Designing a minibinder against bacterial Endonuclease III

This site on bacterial Endonuclease III, a DNA repair enzyme, poses a mixed chemical problem: aromatic side chains lie among many arginines. A binder has to cover the nonpolar rings while leaving the charged groups with water or with polar partners. All binding outcomes and structures described here are computed, not measured.

Target sequence: MTPSDIPAVNRRLREAFHRVKAPIIDLVAIQTHDPFRVLLGTILSARTQDACTAAACGRLFTVVTTPSDLRRISMAELEKIIYPVGFYRDKARHLKALPDVLEQKFSGVLPDTVEALCELPGVGRKTANLVVALGFGKPAICVDVHVHRITNRLGLIQTKTPFETEMALRQLLPTRYWKTWNSYLVAFGQTRCAPRNPRCNGCPIASFCNACTTKEQRL

Starting binder, 64 residues: NWDEKFAAFMASYDAEYDELEAKYGDAPEGKQAMSDFIARFMKEYDELEDAYYDALDEEEEKNQ

In helix 1 of the binder, F9, M10 and Y13 cover a patch formed by target P84, F87 and Y88, while D14 and D18 pair with target R89. In helix 2, F41, M42 and Y45 gather around target F87, and D46, D54 and E60 form salt bridges with target R47, R196 and R199, respectively. Mutations are always in the binder, and each mutant is made from, and compared with, the best design so far.

Mutant 1. I38F+Y45Q ranks lower than the start. In helix 2, I38 rests against target D90, while Y45 lies against target R47 and F87 and hydrogen bonds to the R47 backbone. Glutamine lacks tyrosine's ring and reach, and phenylalanine adds bulk. Either could matter, but the mutant cannot be placed reliably on the target.

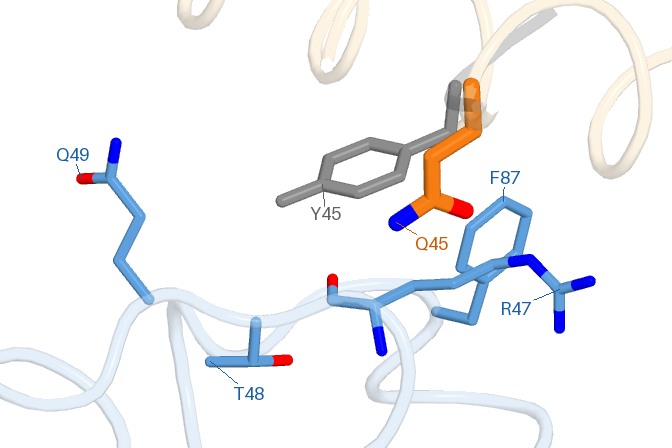
Y45Q laid onto the earlier design's pose, with the old side chain gray, the new one orange, and target R47, T48, Q49 and F87 blue. Dashes in these pictures mark polar contacts in a single prediction; the text goes by what most predictions agree on, which may be fewer bonds.

Mutant 2. M42F is predicted to weaken binding. M42, in helix 2, touches target R47 and F87, and its backbone hydrogen bonds to R47. The mutant has no dependable pose, but a rigid ring may fit this spot less well than flexible methionine.

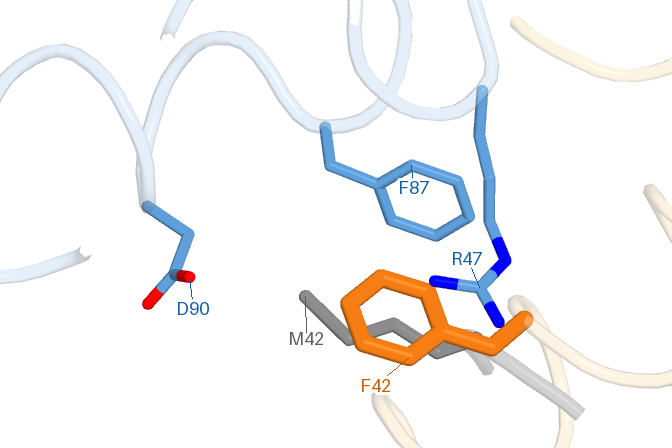
M42F with target R47, F87 and D90.

Mutant 3. The calculation disfavors D14E+Y45I. Besides pairing with target R89, binder D14 hydrogen bonds to target Y88. Glutamate keeps the charge but carries it farther out, and isoleucine at 45 has no hydroxyl for the target backbone. The new contacts are uncertain, and neither mutation can be singled out.

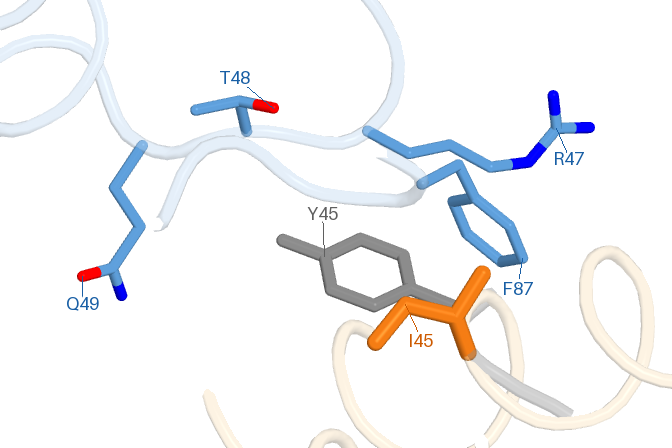
Y45I laid onto the earlier pose, with target R47, T48, Q49 and F87.

Mutant 4. I38Y ranks lower. It replaces the compact side chain beside target D90 with a large ring. Crowding is a plausible cause that would also fit I38F in mutant 1, although the model does not settle where the tyrosine goes.

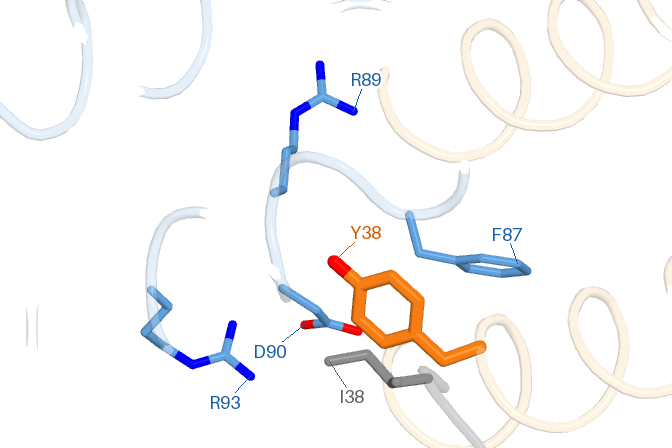
I38Y with target F87, R89, D90 and R93.

Mutant 5. M10Y+Y13F is predicted to diminish binding. Binder M10 nestles against target P84 and Y88, while Y13 lies along target F87, Y88 and R89 and hydrogen bonds to the R89 backbone. Added bulk at 10 or the missing hydroxyl at 13 may be responsible; no reliable structure emerges to help decide.

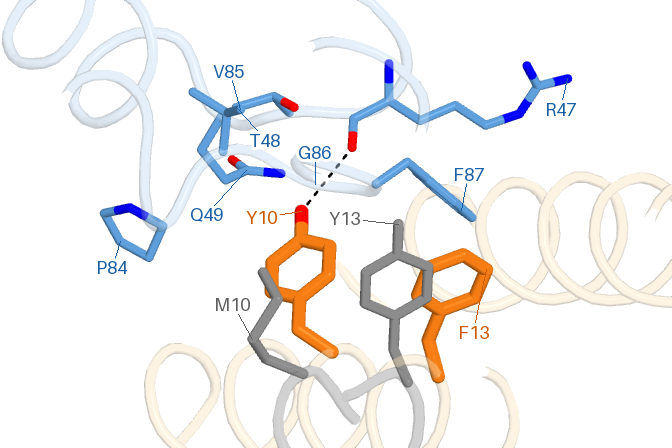
M10Y+Y13F with target residues including Q49, P84 and F87.

Mutant 6. M10Y+Y45L is disfavored by the calculation. Tyrosine again replaces the methionine beside target P84 and Y88, while leucine removes the ring and hydroxyl that meet target R47. The binder's placement is unresolved, and since M10Y again has a companion, its own effect is unknown.

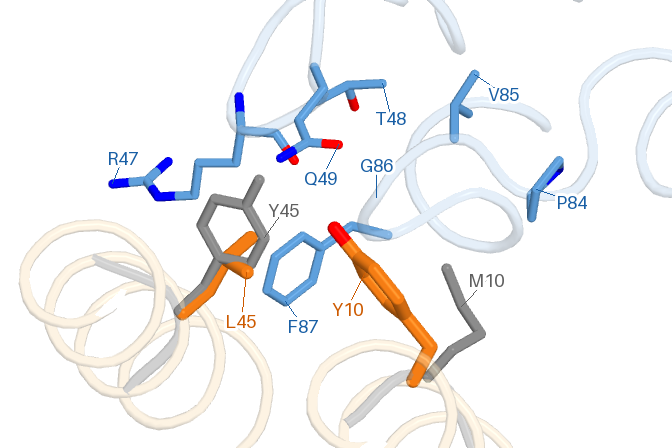
M10Y+Y45L laid onto the earlier pose, with target residues including R47, P84 and F87.

Mutant 7. Y17Q+M42E is predicted to weaken binding. Y17, in helix 1, leans on target R89 and hydrogen bonds to target R93. Glutamate at 42 could in principle pair with target R47, but it would also bring charge beside the nonpolar F87 ring. Without a trustworthy pose, that cost remains an inference.

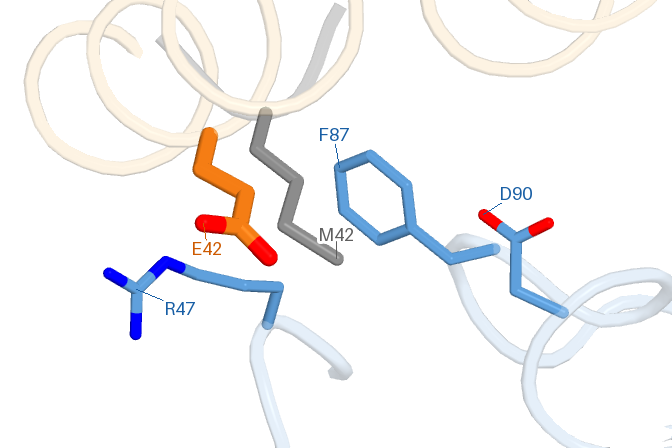
M42E with target R47, F87 and D90.

Mutant 8. Y17Q+E58S ranks lower, so the start remains the best design so far. E58, in helix 2, has no lasting target contact, which casts suspicion on losing the Y17 ring beside target R89. However, serine also tends to destabilize helices, and the new contacts cannot be assigned.

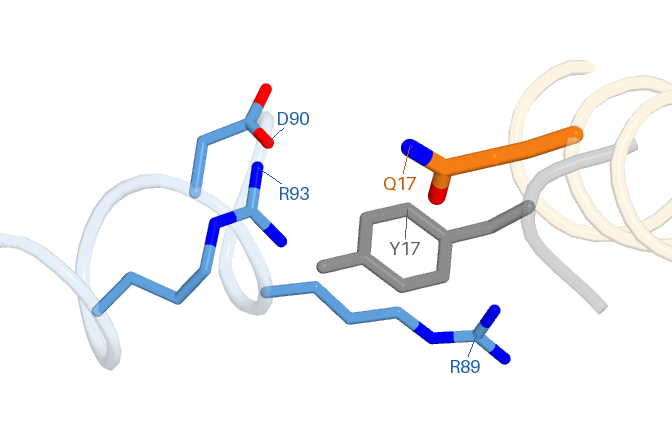
Y17Q with target R89, D90 and R93.

Mutant 9. The calculation disfavors M10L+Y13F. Leucine keeps the position facing target P84 and Y88 nonpolar but changes its shape, and phenylalanine cannot make the hydrogen bond to the target R89 backbone. The pose is uncertain. Y13F is shared with mutant 5, which is suggestive but does not isolate it.

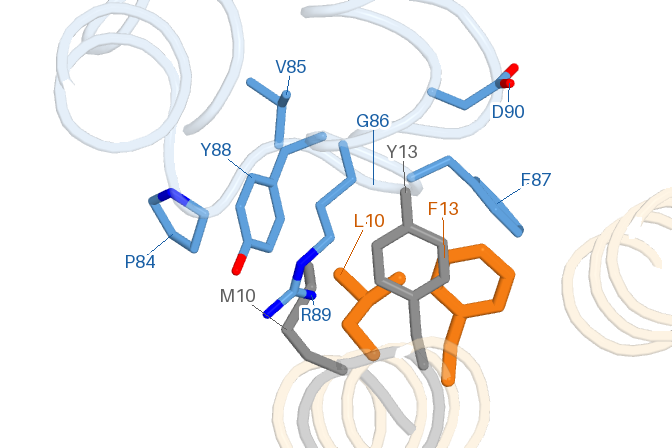
M10L+Y13F with target residues including P84, F87, Y88 and R89.

Mutant 10. F41M+E60L is predicted to strengthen binding, and both mutations are carried forward. In helix 2, M41 meets target F87 as phenylalanine does, while L60 gives up the salt bridge to target R199 and finds no stable partner. Methionine may adapt better to the ring, but the contacts do not explain the gain.

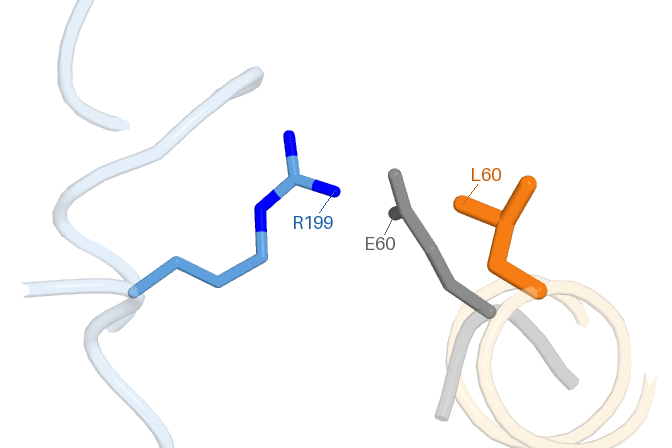
E60L with target R199.

Mutant 11. Y45R+D54P ranks far lower. Arginine brings positive charge to a position beside target R47. Proline removes the acid that pairs with target R196 and, lacking a backbone NH, may distort helix 2. Both are plausible liabilities in a mutant that yields no convincing complex.

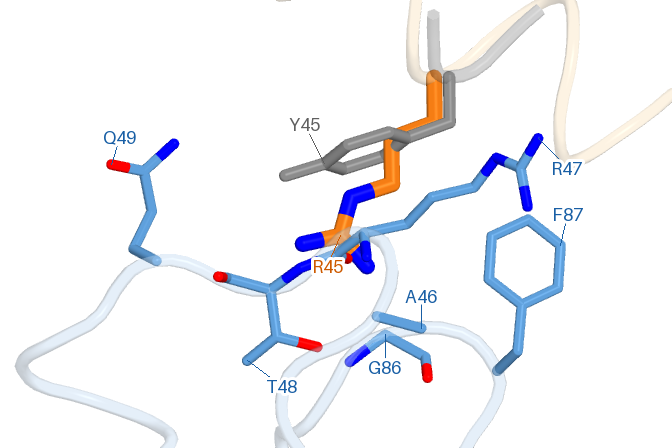
Y45R laid onto the earlier pose, with target residues including R47, Q49 and F87.

Mutant 12. E61A is predicted to boost binding and is kept. Near the end of helix 2, E61 only grazes target N197, and alanine makes no persistent contact. The interface offers no clear explanation, though alanine's strong preference for helices may help.

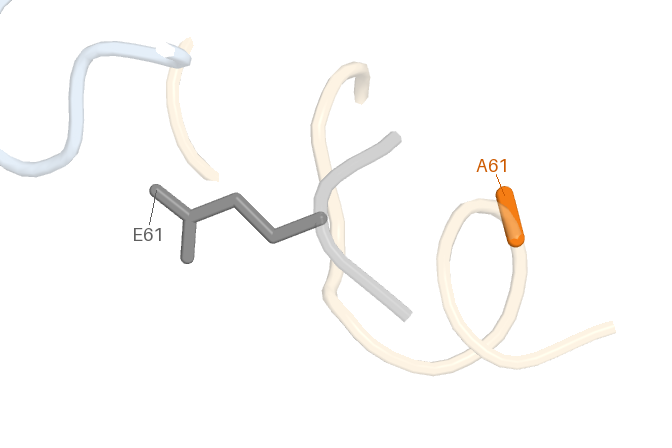
E61A, with the old binder laid onto the new pose and no target residue near enough to draw.

Mutant 13. D46E+D54K is predicted to diminish binding sharply. Binder D46 pairs with target R47, while D54 pairs with target R196 and hydrogen bonds to the backbone of R196 and N197. Lysine reverses the charge and cannot accept hydrogen bonds, making it the likelier cause. Still, the new arrangement is unresolved, and the longer acid at 46 may contribute.

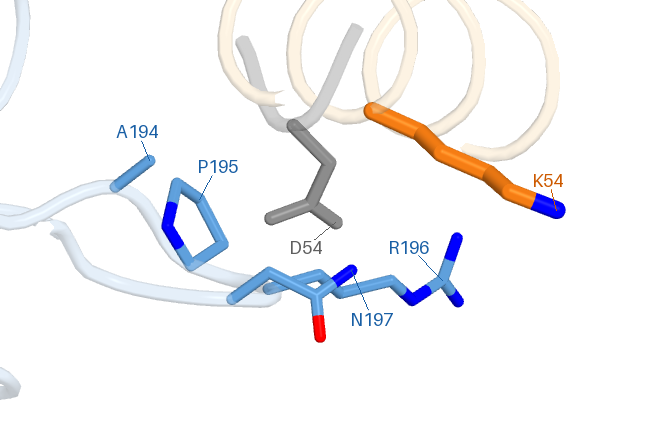
D54K with target A194, P195, R196 and N197.

Mutant 14. E49K+K62R is strongly disfavored by the calculation. In helix 2, binder E49 hydrogen bonds to target Q49, whereas lysine does not; position 62 has no steady partner either way. The binder shifts, separating its F6 from target Q49 and its I38 from target F87, and breaking the hydrogen bond from its Y45 to the target T48 backbone. E49 may therefore help align the binder.

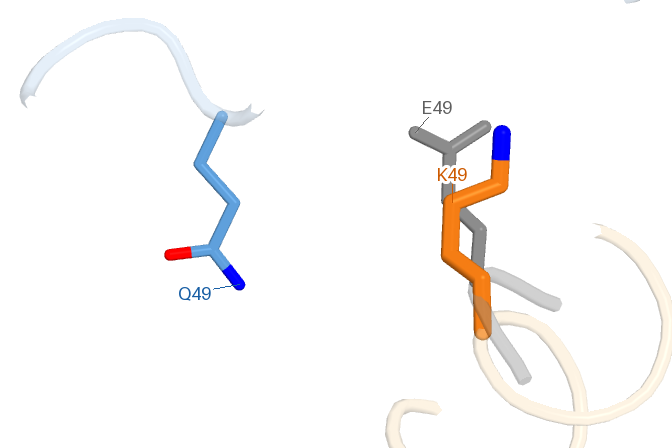
Binder E49K with target Q49.

Mutant 15. M42V+K62E ranks much lower. Valine still touches target R47 and F87, and position 62 stays unengaged. Yet the binder moves, losing the same F6, I38 and Y45 contacts as in mutant 14, while its Y13 gains a hydrogen bond to the target D90 backbone. Short, branched valine may keep its partners only by disturbing the fit elsewhere.

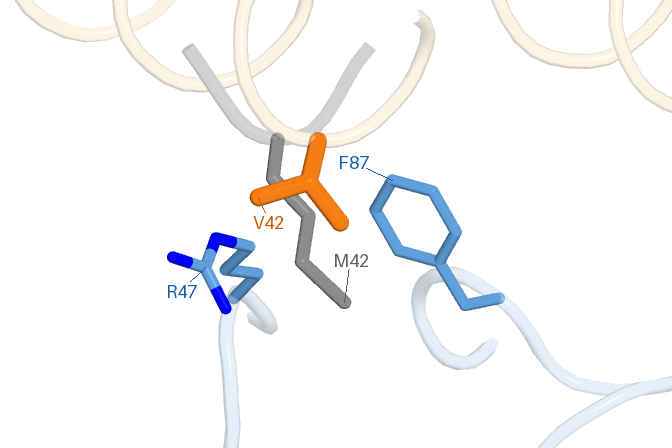
M42V with target R47 and F87.

Mutant 16. The calculation favors D18Y+D57N, and both are carried forward. In helix 1, Y18 gives up the salt bridge to target R89 with no steady replacement. In helix 2, N57 trades a salt bridge with target R199 for a hydrogen bond, bonds to the backbone of target R192 and N197, and rests against R192, A194 and R199. Binder Y53 also gains a hydrogen bond to target Q190. An amide both donates and accepts hydrogen bonds, which may suit this loop, although neither mutation is tested alone.

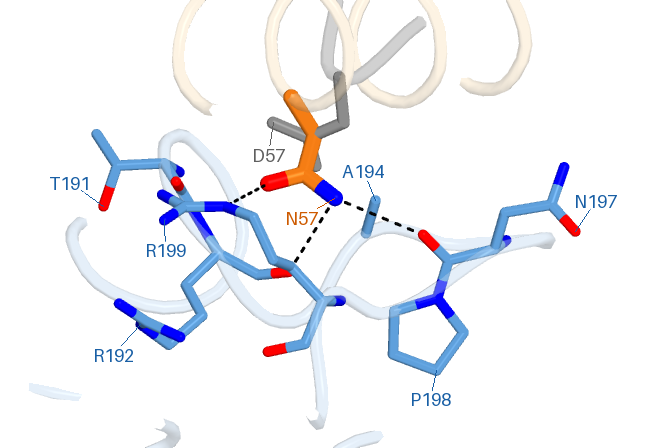
D57N with target residues including R192, A194, N197 and R199.

Mutant 17. M42G is predicted to weaken binding greatly. Methionine fits against target R47 and F87, whereas glycine hardly reaches either. Removing the side chain probably leaves a gap and may also loosen helix 2.

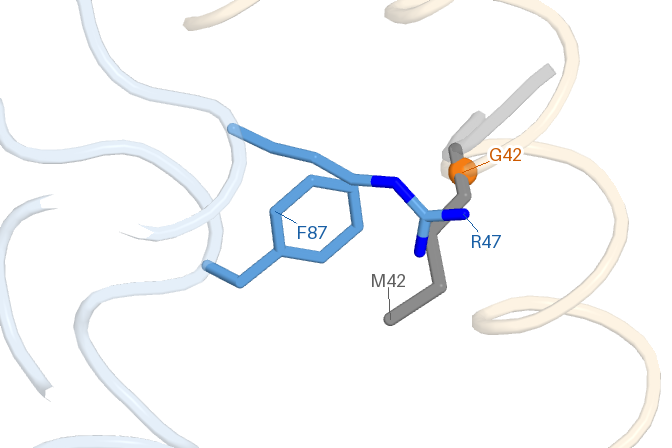
M42G with target R47 and F87.

The best design overall is mutant 16, which carries D18Y+F41M+D57N+E60L+E61A. It ranks far higher than the start, and its interface is predicted with confidence.

Final sequence: NWDEKFAAFMASYDAEYYELEAKYGDAPEGKQAMSDFIARMMKEYDELEDAYYDALNEELAKNQ

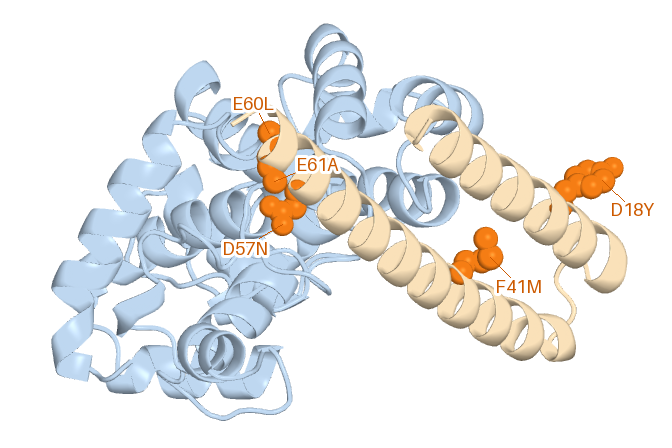
The whole final complex, with the target pale blue, the binder pale orange, and side chains that differ from the start as orange spheres.

The predictions favor a closely fitted nonpolar cover for target P84, F87 and Y88, supplied by binder F9, M10, Y13, I38, M41 and M42. The clearest evidence is for methionine at 42, where both phenylalanine and glycine rank lower as single mutations. Isoleucine is preferred to tyrosine at 38. Paired mutations give more tentative support to methionine at 10 and tyrosines at 13, 17 and 45, the last hydrogen bonding to target T48 and Q49.

Around this core, the favored design meets arginines with acids: binder D14 and E21 with target R89, D46 with target R47, and D54 with target R196. Neutral polar groups complete the interface, with binder Y53 bonding to target Q190 and binder N57 to the neighboring target loop. Not every salt bridge is needed, since the best design drops those at 18, 57 and 60, and it also prefers alanine to glutamate at 61. The calculations argue against rings at 38 or 42, a short or charged residue at 42, positive charge at 45, 49 or 54, and proline at 54, with the caution that many of these are seen only alongside a second mutation.